A binder for this bacterial DNA alkylation repair protein faced a mixed chemical problem. Helices carrying greasy leucine, methionine and tryptophan side chains lay beside acidic and basic residues and a largely polar loop. Covering nonpolar surface is generally rewarding, but stripping water from a neighbouring charge is costly unless it gets a partner.

Target sequence: MAKARNVTKQSLEEEVRSALRWLKSHSTKSTLEGMARYAIPSDKAFGVAYKDMKMLGRLLGRDHELAATLWDTGVYEARMVASFVADPSQVTPAQMDRWCKDFDN

Starting nanobody: QVQLAESGGGLVQPGGSLRLSCSASGGIDYLVDMGWYRQAPGKQRELVASIPVLRPSLTNYADSVKGRFTISRDNVEKRVYLEMNNLKPEDTAVYYCNARGLRDSYWGQGTQVTVSS

A model of the two together, with the target as the first chain:
Amino acid sequence: MAKARNVTKQSLEEEVRSALRWLKSHSTKSTLEGMARYAIPSDKAFGVAYKDMKMLGRLLGRDHELAATLWDTGVYEARMVASFVADPSQVTPAQMDRWCKDFDN
Amino acid sequence: QVQLAESGGGLVQPGGSLRLSCSASGGIDYLVDMGWYRQAPGKQRELVASIPVLRPSLTNYADSVKGRFTISRDNVEKRVYLEMNNLKPEDTAVYYCNARGLRDSYWGQGTQVTVSS
């Protein structure tokens, strides 16, 4: 009881917005330019280094609903973070198929 | 590196209220949570309340303070607050602000709260 989470759909959306703000604040010009060289769509990415994306995943912890919501934003770095945040024990074959189809790089 | 400074402690009668404040400076973007611990004489330091930096809906409270204490955080001013209502003599302790990273913890110097008639 004392450790129960009070997470709603609205609080998940706010957490995703906070994660996106975090990612934007860690954007660098050099990373964004590097993404353009590797054909990552720059209009769907913030330019955040891999080390910072992994750090955010560690700060957020494991939460499968949060991972799915991050993925649905369509932002490159949010999808990378979603892969770090996803709970492997809760990934379904249908979800895996959707994520593979949605991934465009 | 995070530096913390507490304020707001004092002497209050049972049933009264206090608001503790903790200002943080440094890289708060890399913190897991911030919170308040307390230590009464002869007792171990114990968690009072914590608030995750990126997931503030996942606040945690000690059972002894639930319903009486409220933790909150102001991202703009980089402060954490503890609103303490209906204070009891058992709440008398030094209260410490805490910031927890993945491998590190940072502590303030503490502020005394005394609840006495």

Every verdict on binding here came from computation, as did every structure, and nothing was measured. Numbering runs sequentially along each chain, not by an antibody scheme. Each variant was made from the best nanobody so far, called the template.

## Variant 1, CDR1

Tyr30→Pro + Val32→Tyr was predicted to be a large impairment. The binder's Tyr30 had rested against target Trp22 and Met55 and hydrogen-bonded to His26, while binder Val32 only grazed target Leu59. The variant could not be placed reliably on the target. Removing one ring while adding another nearby may have disturbed the loop's fit, but neither edit could be blamed alone. The starting design remained the template.

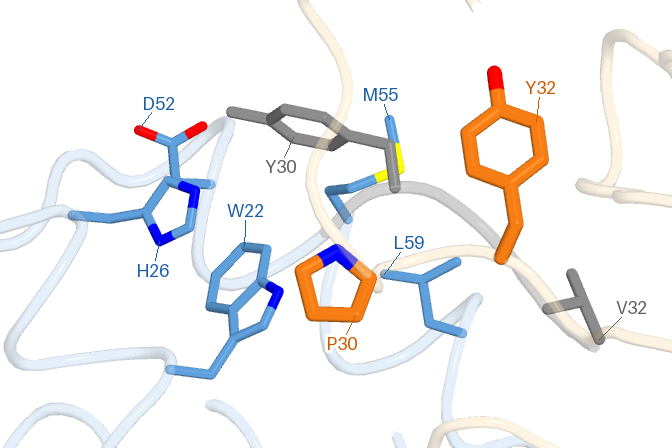
Tyr30→Pro + Val32→Tyr overlaid on the earlier pose, with old side chains gray, new ones orange, and target Trp22, His26, Met55 and Leu59 blue. Here and below, any dashes link polar atoms that lie close in one sampled model; only those that persist from model to model count as bonds in the text.

## Variant 2, CDR1 and CDR2

The likely effect of Val32→Ile + Ser57→Thr was weaker predicted binding, and both edits were dropped. Binder Val32 had brushed target Leu59, and binder Ser57 had hydrogen-bonded to target Glu15. Each edit added just one carbon, and threonine kept the hydroxyl, yet no dependable binding mode emerged. The old contacts did not explain why.

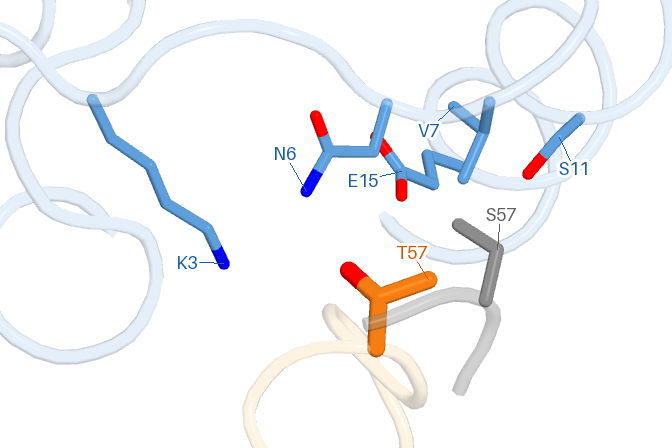
Ser57→Thr beside target Asn6, Val7, Ser11 and Glu15.

## Variant 3, CDR2

Relative to the template, Leu58→Tyr made the modelled interaction weaker. The leucine had leaned on Val7 in the target's N-terminal loop. A longer, rigid ring with a polar tip may have suited that small nonpolar contact poorly, although the variant's placement was too uncertain to tell. Leucine stayed.

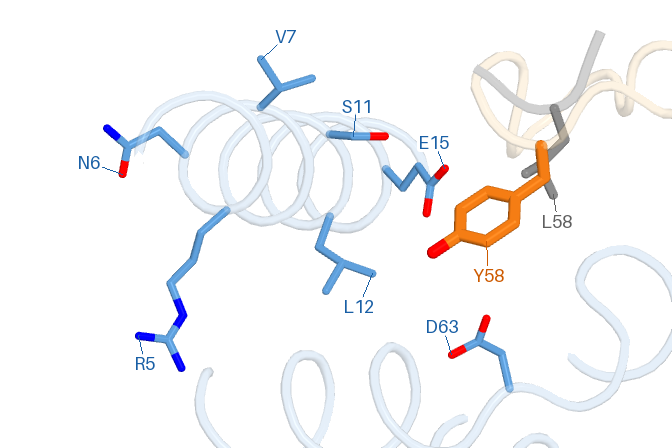
Leu58→Tyr near target Arg5, Asn6, Val7 and Ser11.

## Variant 4, CDR2

Ser57→Arg was computed to be favorable and entered the template. Where serine had only hydrogen-bonded to target Glu15, arginine lay along target Ser11, Leu12 and Glu15, made a backbone hydrogen bond to Glu15, and formed salt bridges with Glu15, Asp63 and Glu65. A long cationic side chain plausibly suited this acidic cluster.

The binder also shifted. Its Pro56 met target Glu15, and its Arg55 moved away from the like charge of target Arg5. Hydrogen bonds from binder Asp29 and Tyr30 to target Trp22 and His26, respectively, were lost, so the gain may have reflected the whole rearrangement.

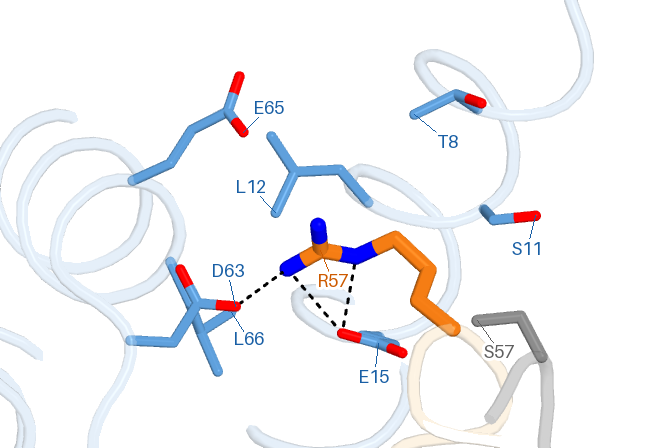
Ser57→Arg among target Ser11, Leu12, Glu15, Asp63 and Glu65.

## Variant 5, CDR2

Arg55→Lys was evaluated, and the prediction was strongly unfavorable. The arginine had nestled against target Glu15, Leu60, Asp63 and Leu66, pairing with both carboxylates and hydrogen-bonding to the Leu60 backbone. Lysine kept that hydrogen bond and the Asp63 salt bridge but lost the Glu15 bridge and the Leu66 contact. Binder Arg57 also let go of target Leu12 and Glu65.

Charge alone was apparently insufficient. Arginine's flat guanidinium group can span acids that lysine's compact ammonium group cannot easily reach together. The template kept arginine.

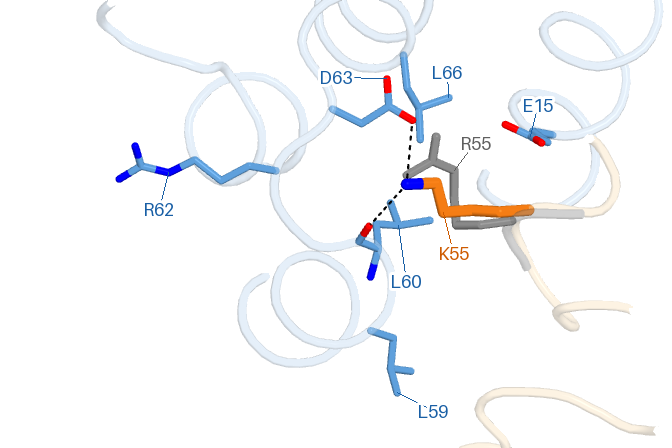
Arg55→Lys with target Glu15, Leu60, Asp63 and Leu66.

## Variant 6, CDR1

With Tyr30→Pro, the predicted interaction benefited, and the edit was carried forward. By now the tyrosine touched only target Met55. Proline settled against target Leu59 instead, as the pose moved and binder Leu102 left target Met55.

Proline offers a compact nonpolar surface and restrains the backbone, and either might have helped. The same edit had fared badly in variant 1, but there it came with a second edit and replaced a tyrosine that still engaged target Trp22 and His26.

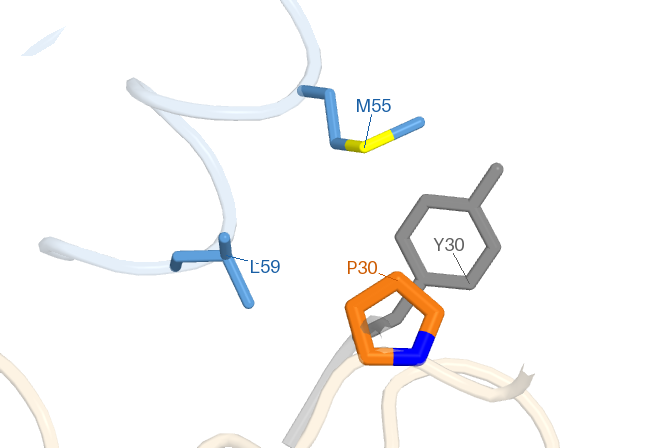
Tyr30→Pro next to target Met55 and Leu59.

## Variant 7, CDR2

Leu54→His + Arg55→Tyr was a severe impairment in the prediction and was discarded. Binder Leu54 had covered target Leu59 and Leu60, next to the salt bridges made by binder Arg55. No trustworthy complex was obtained. Histidine brought polarity to a greasy patch and tyrosine removed the charge facing target Glu15 and Asp63, so either or both could have been responsible.

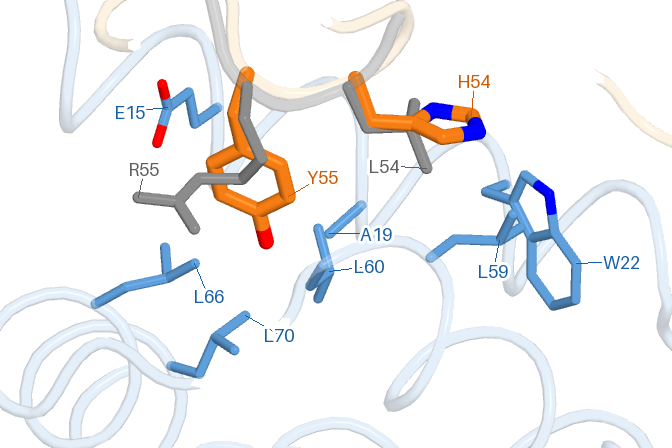
Leu54→His + Arg55→Tyr superimposed on the earlier pose, with target Glu15, Trp22, Leu59, Leu60 and Leu66.

## Variant 8, CDR2 and CDR3

The expected effect of Arg57→Ser + Asp104→Gly was binding that got neither stronger nor weaker, so the template stood. Serine gave up arginine's salt bridges but still hydrogen-bonded to target Glu15 and now touched Val7. Binder Arg55 lost its hydrogen bond to the target's Leu60 backbone and its packing against Asp63, and again approached target Arg5. Binder position 104 made no consistent contact in either form.

The contacts did not explain the tie. Glycine may have compensated indirectly, or Arg57 may have mattered less in this template than when it was introduced.

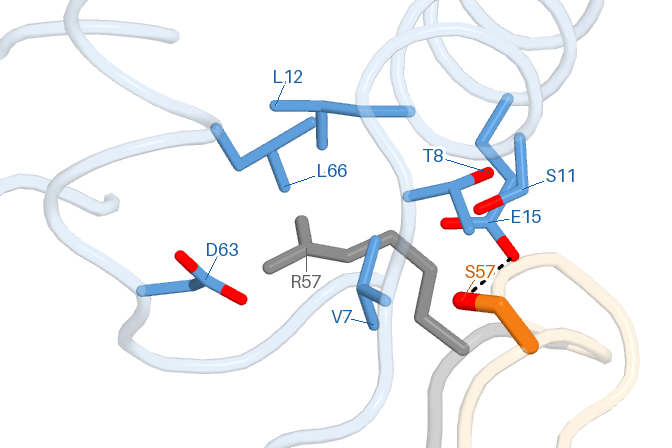
Arg57→Ser alongside target Val7, Ser11, Leu12, Glu15 and Asp63.

## Variant 9, CDR1 and CDR3

Compared with the template, Val32→Tyr + Gly101→Thr made the computed interaction stronger, and both edits were kept. Tyrosine sat against target Leu59, which valine had hardly reached, while position 101 had no persistent target contact before or after. Binder Leu54 also picked up target Ser18, and binder Pro56 reached target Thr8 and Lys9.

Better coverage of Leu59 was a reasonable explanation, but threonine could equally have helped by limiting the flexibility of CDR3. No variant separated the two.

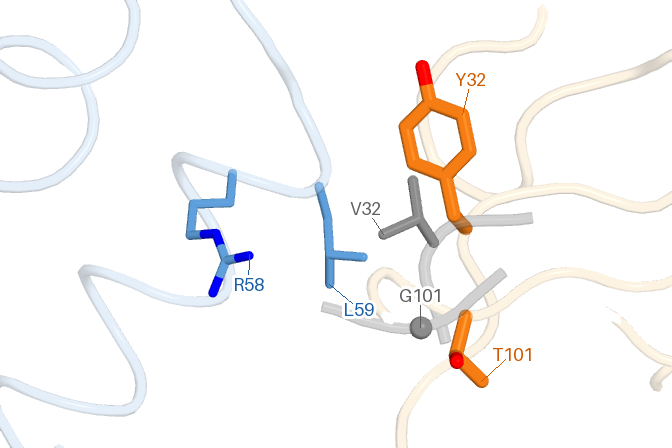
Val32→Tyr + Gly101→Thr with target Arg58 and Leu59.

## Variant 10, CDR2

Arg55→Ser was modelled as highly unfavorable and was not kept. Serine preserved the hydrogen bond to the target's Leu60 backbone, but the salt bridges with Glu15 and Asp63 disappeared, as did all of arginine's packing. The binder moved, taking its Leu54 off target Ser18 and its Pro56 off target Thr8 and Lys9. The remaining hydrogen bond seemed unable to hold the loop in place.

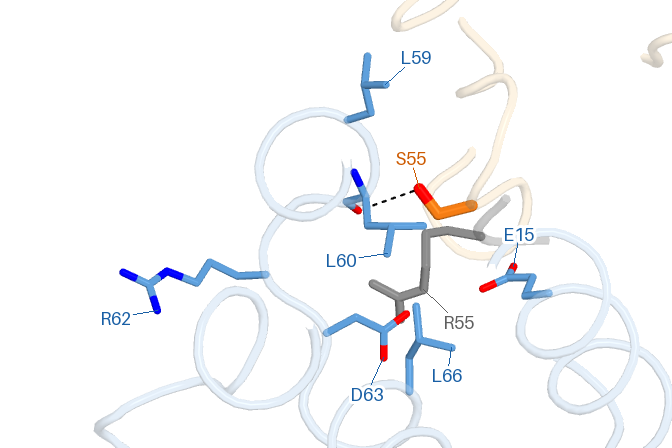
Arg55→Ser facing target Glu15, Leu60, Asp63 and Leu66.

## Variant 11, CDR3

For Leu102→Gln, the computed call on binding was unfavorable. Leucine had contacted target Arg58 and Leu59, and glutamine retained only Leu59. An arginine's hydrocarbon stem can serve as a packing surface, so this spot was probably greasier than its charge suggested and a poor home for an amide. The template kept leucine.

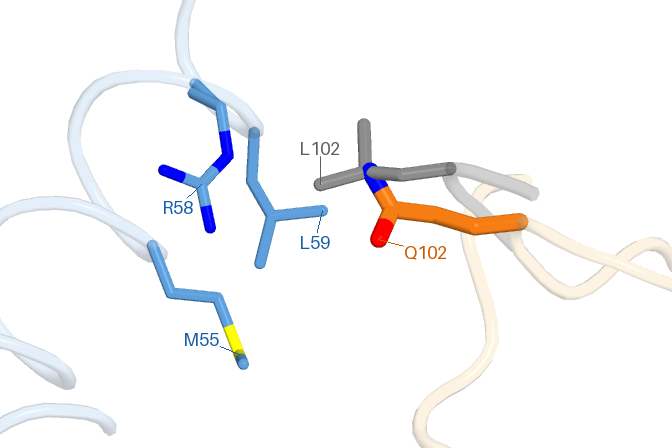
Leu102→Gln beside target Met55, Arg58 and Leu59.

## Variant 12, CDR2

When Arg55→Lys was made on the updated template, the predicted interaction suffered greatly. This time lysine held on to target Leu66, along with the Asp63 salt bridge and the Leu60 backbone hydrogen bond, but it again failed to pair with Glu15. The pose changed, and binder Pro56 came off target Thr8, Lys9 and Gln10. The missing Glu15 salt bridge was common to both lysine variants, making it a likelier cause than Leu66 packing. Arginine stayed.

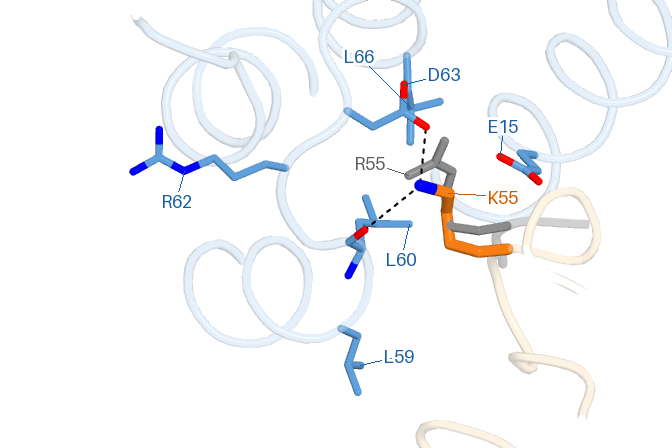
Arg55→Lys amid target Glu15, Leu59, Leu60, Asp63 and Leu66.

## Variant 13, CDR1

Pro30→Ile was a probable wash for predicted binding, and proline remained. Isoleucine only skimmed target Leu59, against which proline had rested. Since losing both the ring and some packing made little difference, proline's rigidity did not appear essential, and another modest nonpolar side chain could apparently serve.

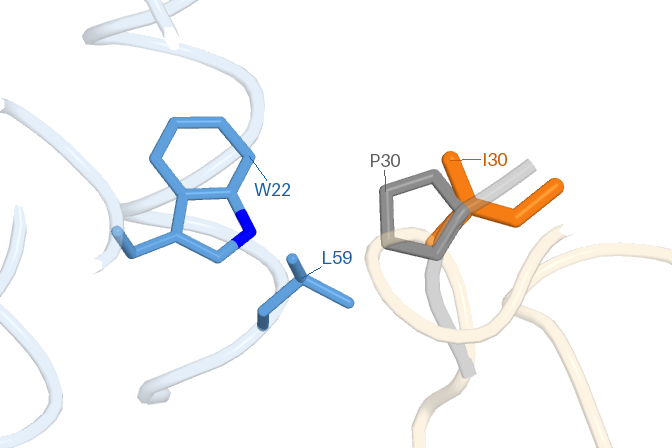
Pro30→Ile near target Trp22 and Leu59.

## Variant 14, CDR1

The likely effect of Tyr32→Trp was weaker binding in the model, so tyrosine was retained. Tryptophan still lay against target Leu59 and even added a hydrogen bond to its backbone. Over in CDR2, however, binder Pro56 lost target Thr8, Lys9 and Gln10. The larger ring may have gained its local bond at the expense of fit elsewhere.

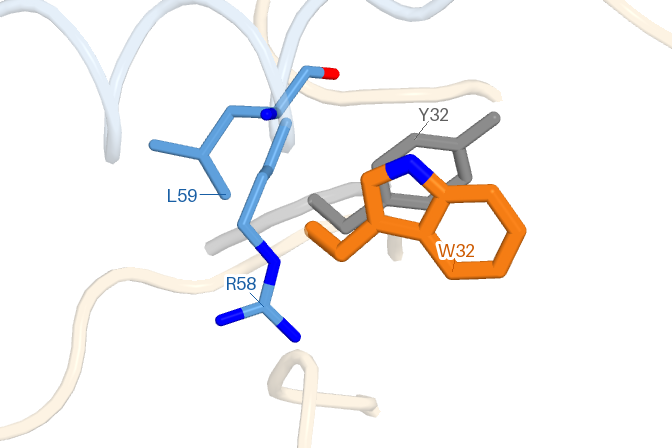
Tyr32→Trp next to target Arg58 and Leu59.

## Variant 15, CDR2 and CDR3

Relative to the template, Leu54→Arg + Leu102→Gln made the predicted interaction far weaker, and neither edit was adopted. Binder Leu54 had been seated among target Ser18, Trp22, Leu59 and Leu60, with binder Leu102 against target Arg58 and Leu59. The variant had no well-defined position on the target. Glutamine alone had done less harm in variant 11, which suggested an added penalty for putting a charge into the largely hydrophobic seat of Leu54.

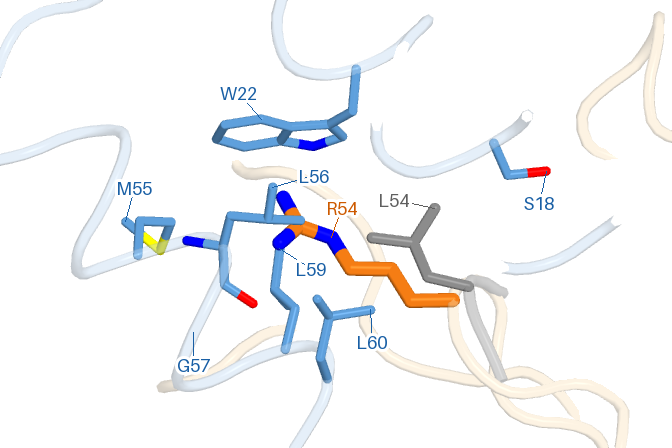
Leu54→Arg laid over the earlier pose, with target Ser18, Trp22, Leu59 and Leu60.

## Variant 16, CDR2

Arg55→Asn was predicted to be very unfavorable, leaving the template unchanged. Asparagine touched target Leu60 and hydrogen-bonded to its backbone and to Asp63, but being short and neutral it could not replace the salt bridges. As the binder shifted, its Leu54 lost target Ser18 and Trp22, and its Pro56 lost target Thr8. As with serine, hydrogen bonding seemed no substitute for arginine's reach and charge.

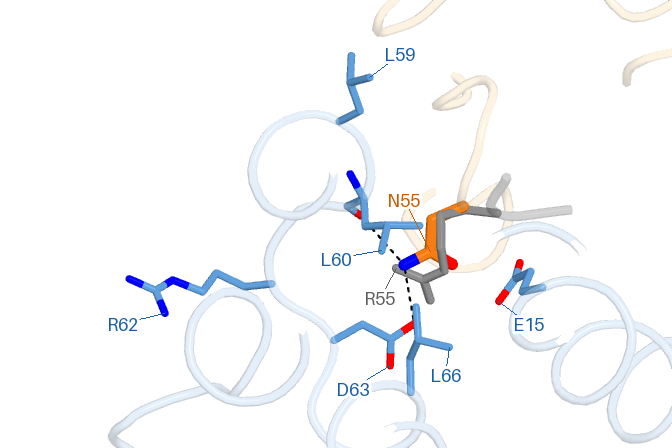
Arg55→Asn opposite target Glu15, Leu60, Asp63 and Leu66.

## Variant 17, CDR1

Leu31→Asp was assessed, and the computed verdict was strongly unfavorable. Leucine had only glancing contact with target Leu59, and aspartate had equally little with target Trp22. Yet the pose moved, binder Pro30 and Tyr32 both left target Leu59, and binder Pro56 left target Thr8. Leu31 may have supported the shape of CDR1, positioning its neighbours in a way that a water-seeking carboxylate could not. The edit was dropped.

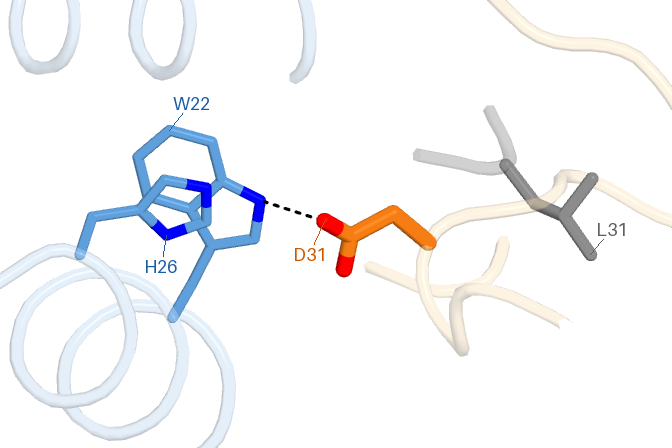
Leu31→Asp with target Trp22 and His26.

## What the predictions favored

The best design was variant 9, carrying Tyr30→Pro + Val32→Tyr + Ser57→Arg + Gly101→Thr. It was predicted to bind far better than the start, with a confidently modelled interface.

Final sequence: QVQLAESGGGLVQPGGSLRLSCSASGGIDPLYDMGWYRQAPGKQRELVASIPVLRPRLTNYADSVKGRFTISRDNVEKRVYLEMNNLKPEDTAVYYCNARTLRDSYWGQGTQVTVSS

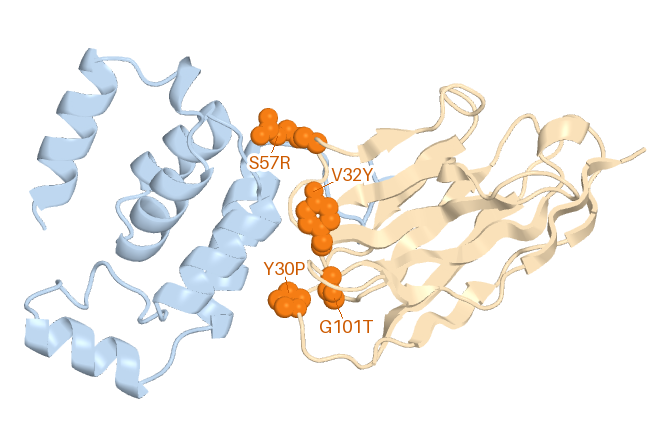
The whole final complex, with the target pale blue, the binder pale orange, and side chains that differ from the start as orange spheres.

Above all, the predictions favored arginine at binder position 55, bridging target Glu15 and Asp63 while lying against Leu60 and Leu66. Arginine at binder position 57 extended the pairing to target Glu65, though its benefit appeared to depend on context. The target's N-terminal loop, from Asn6 to Gln10, was met by binder Pro56 and framework residues Ser72, Arg73 and Asn75, none of which was edited.

Around target Leu59, the predictions favored nonpolar cover from the binder: leucines at 54 and 102, proline or isoleucine at 30, and tyrosine at 32 (adopted together with Thr101), with Leu31 as a likely support. They disfavored every tested replacement of binder Arg55, even lysine, along with polar or charged side chains at 31, 54 and 102, tryptophan at 32 and tyrosine at 58.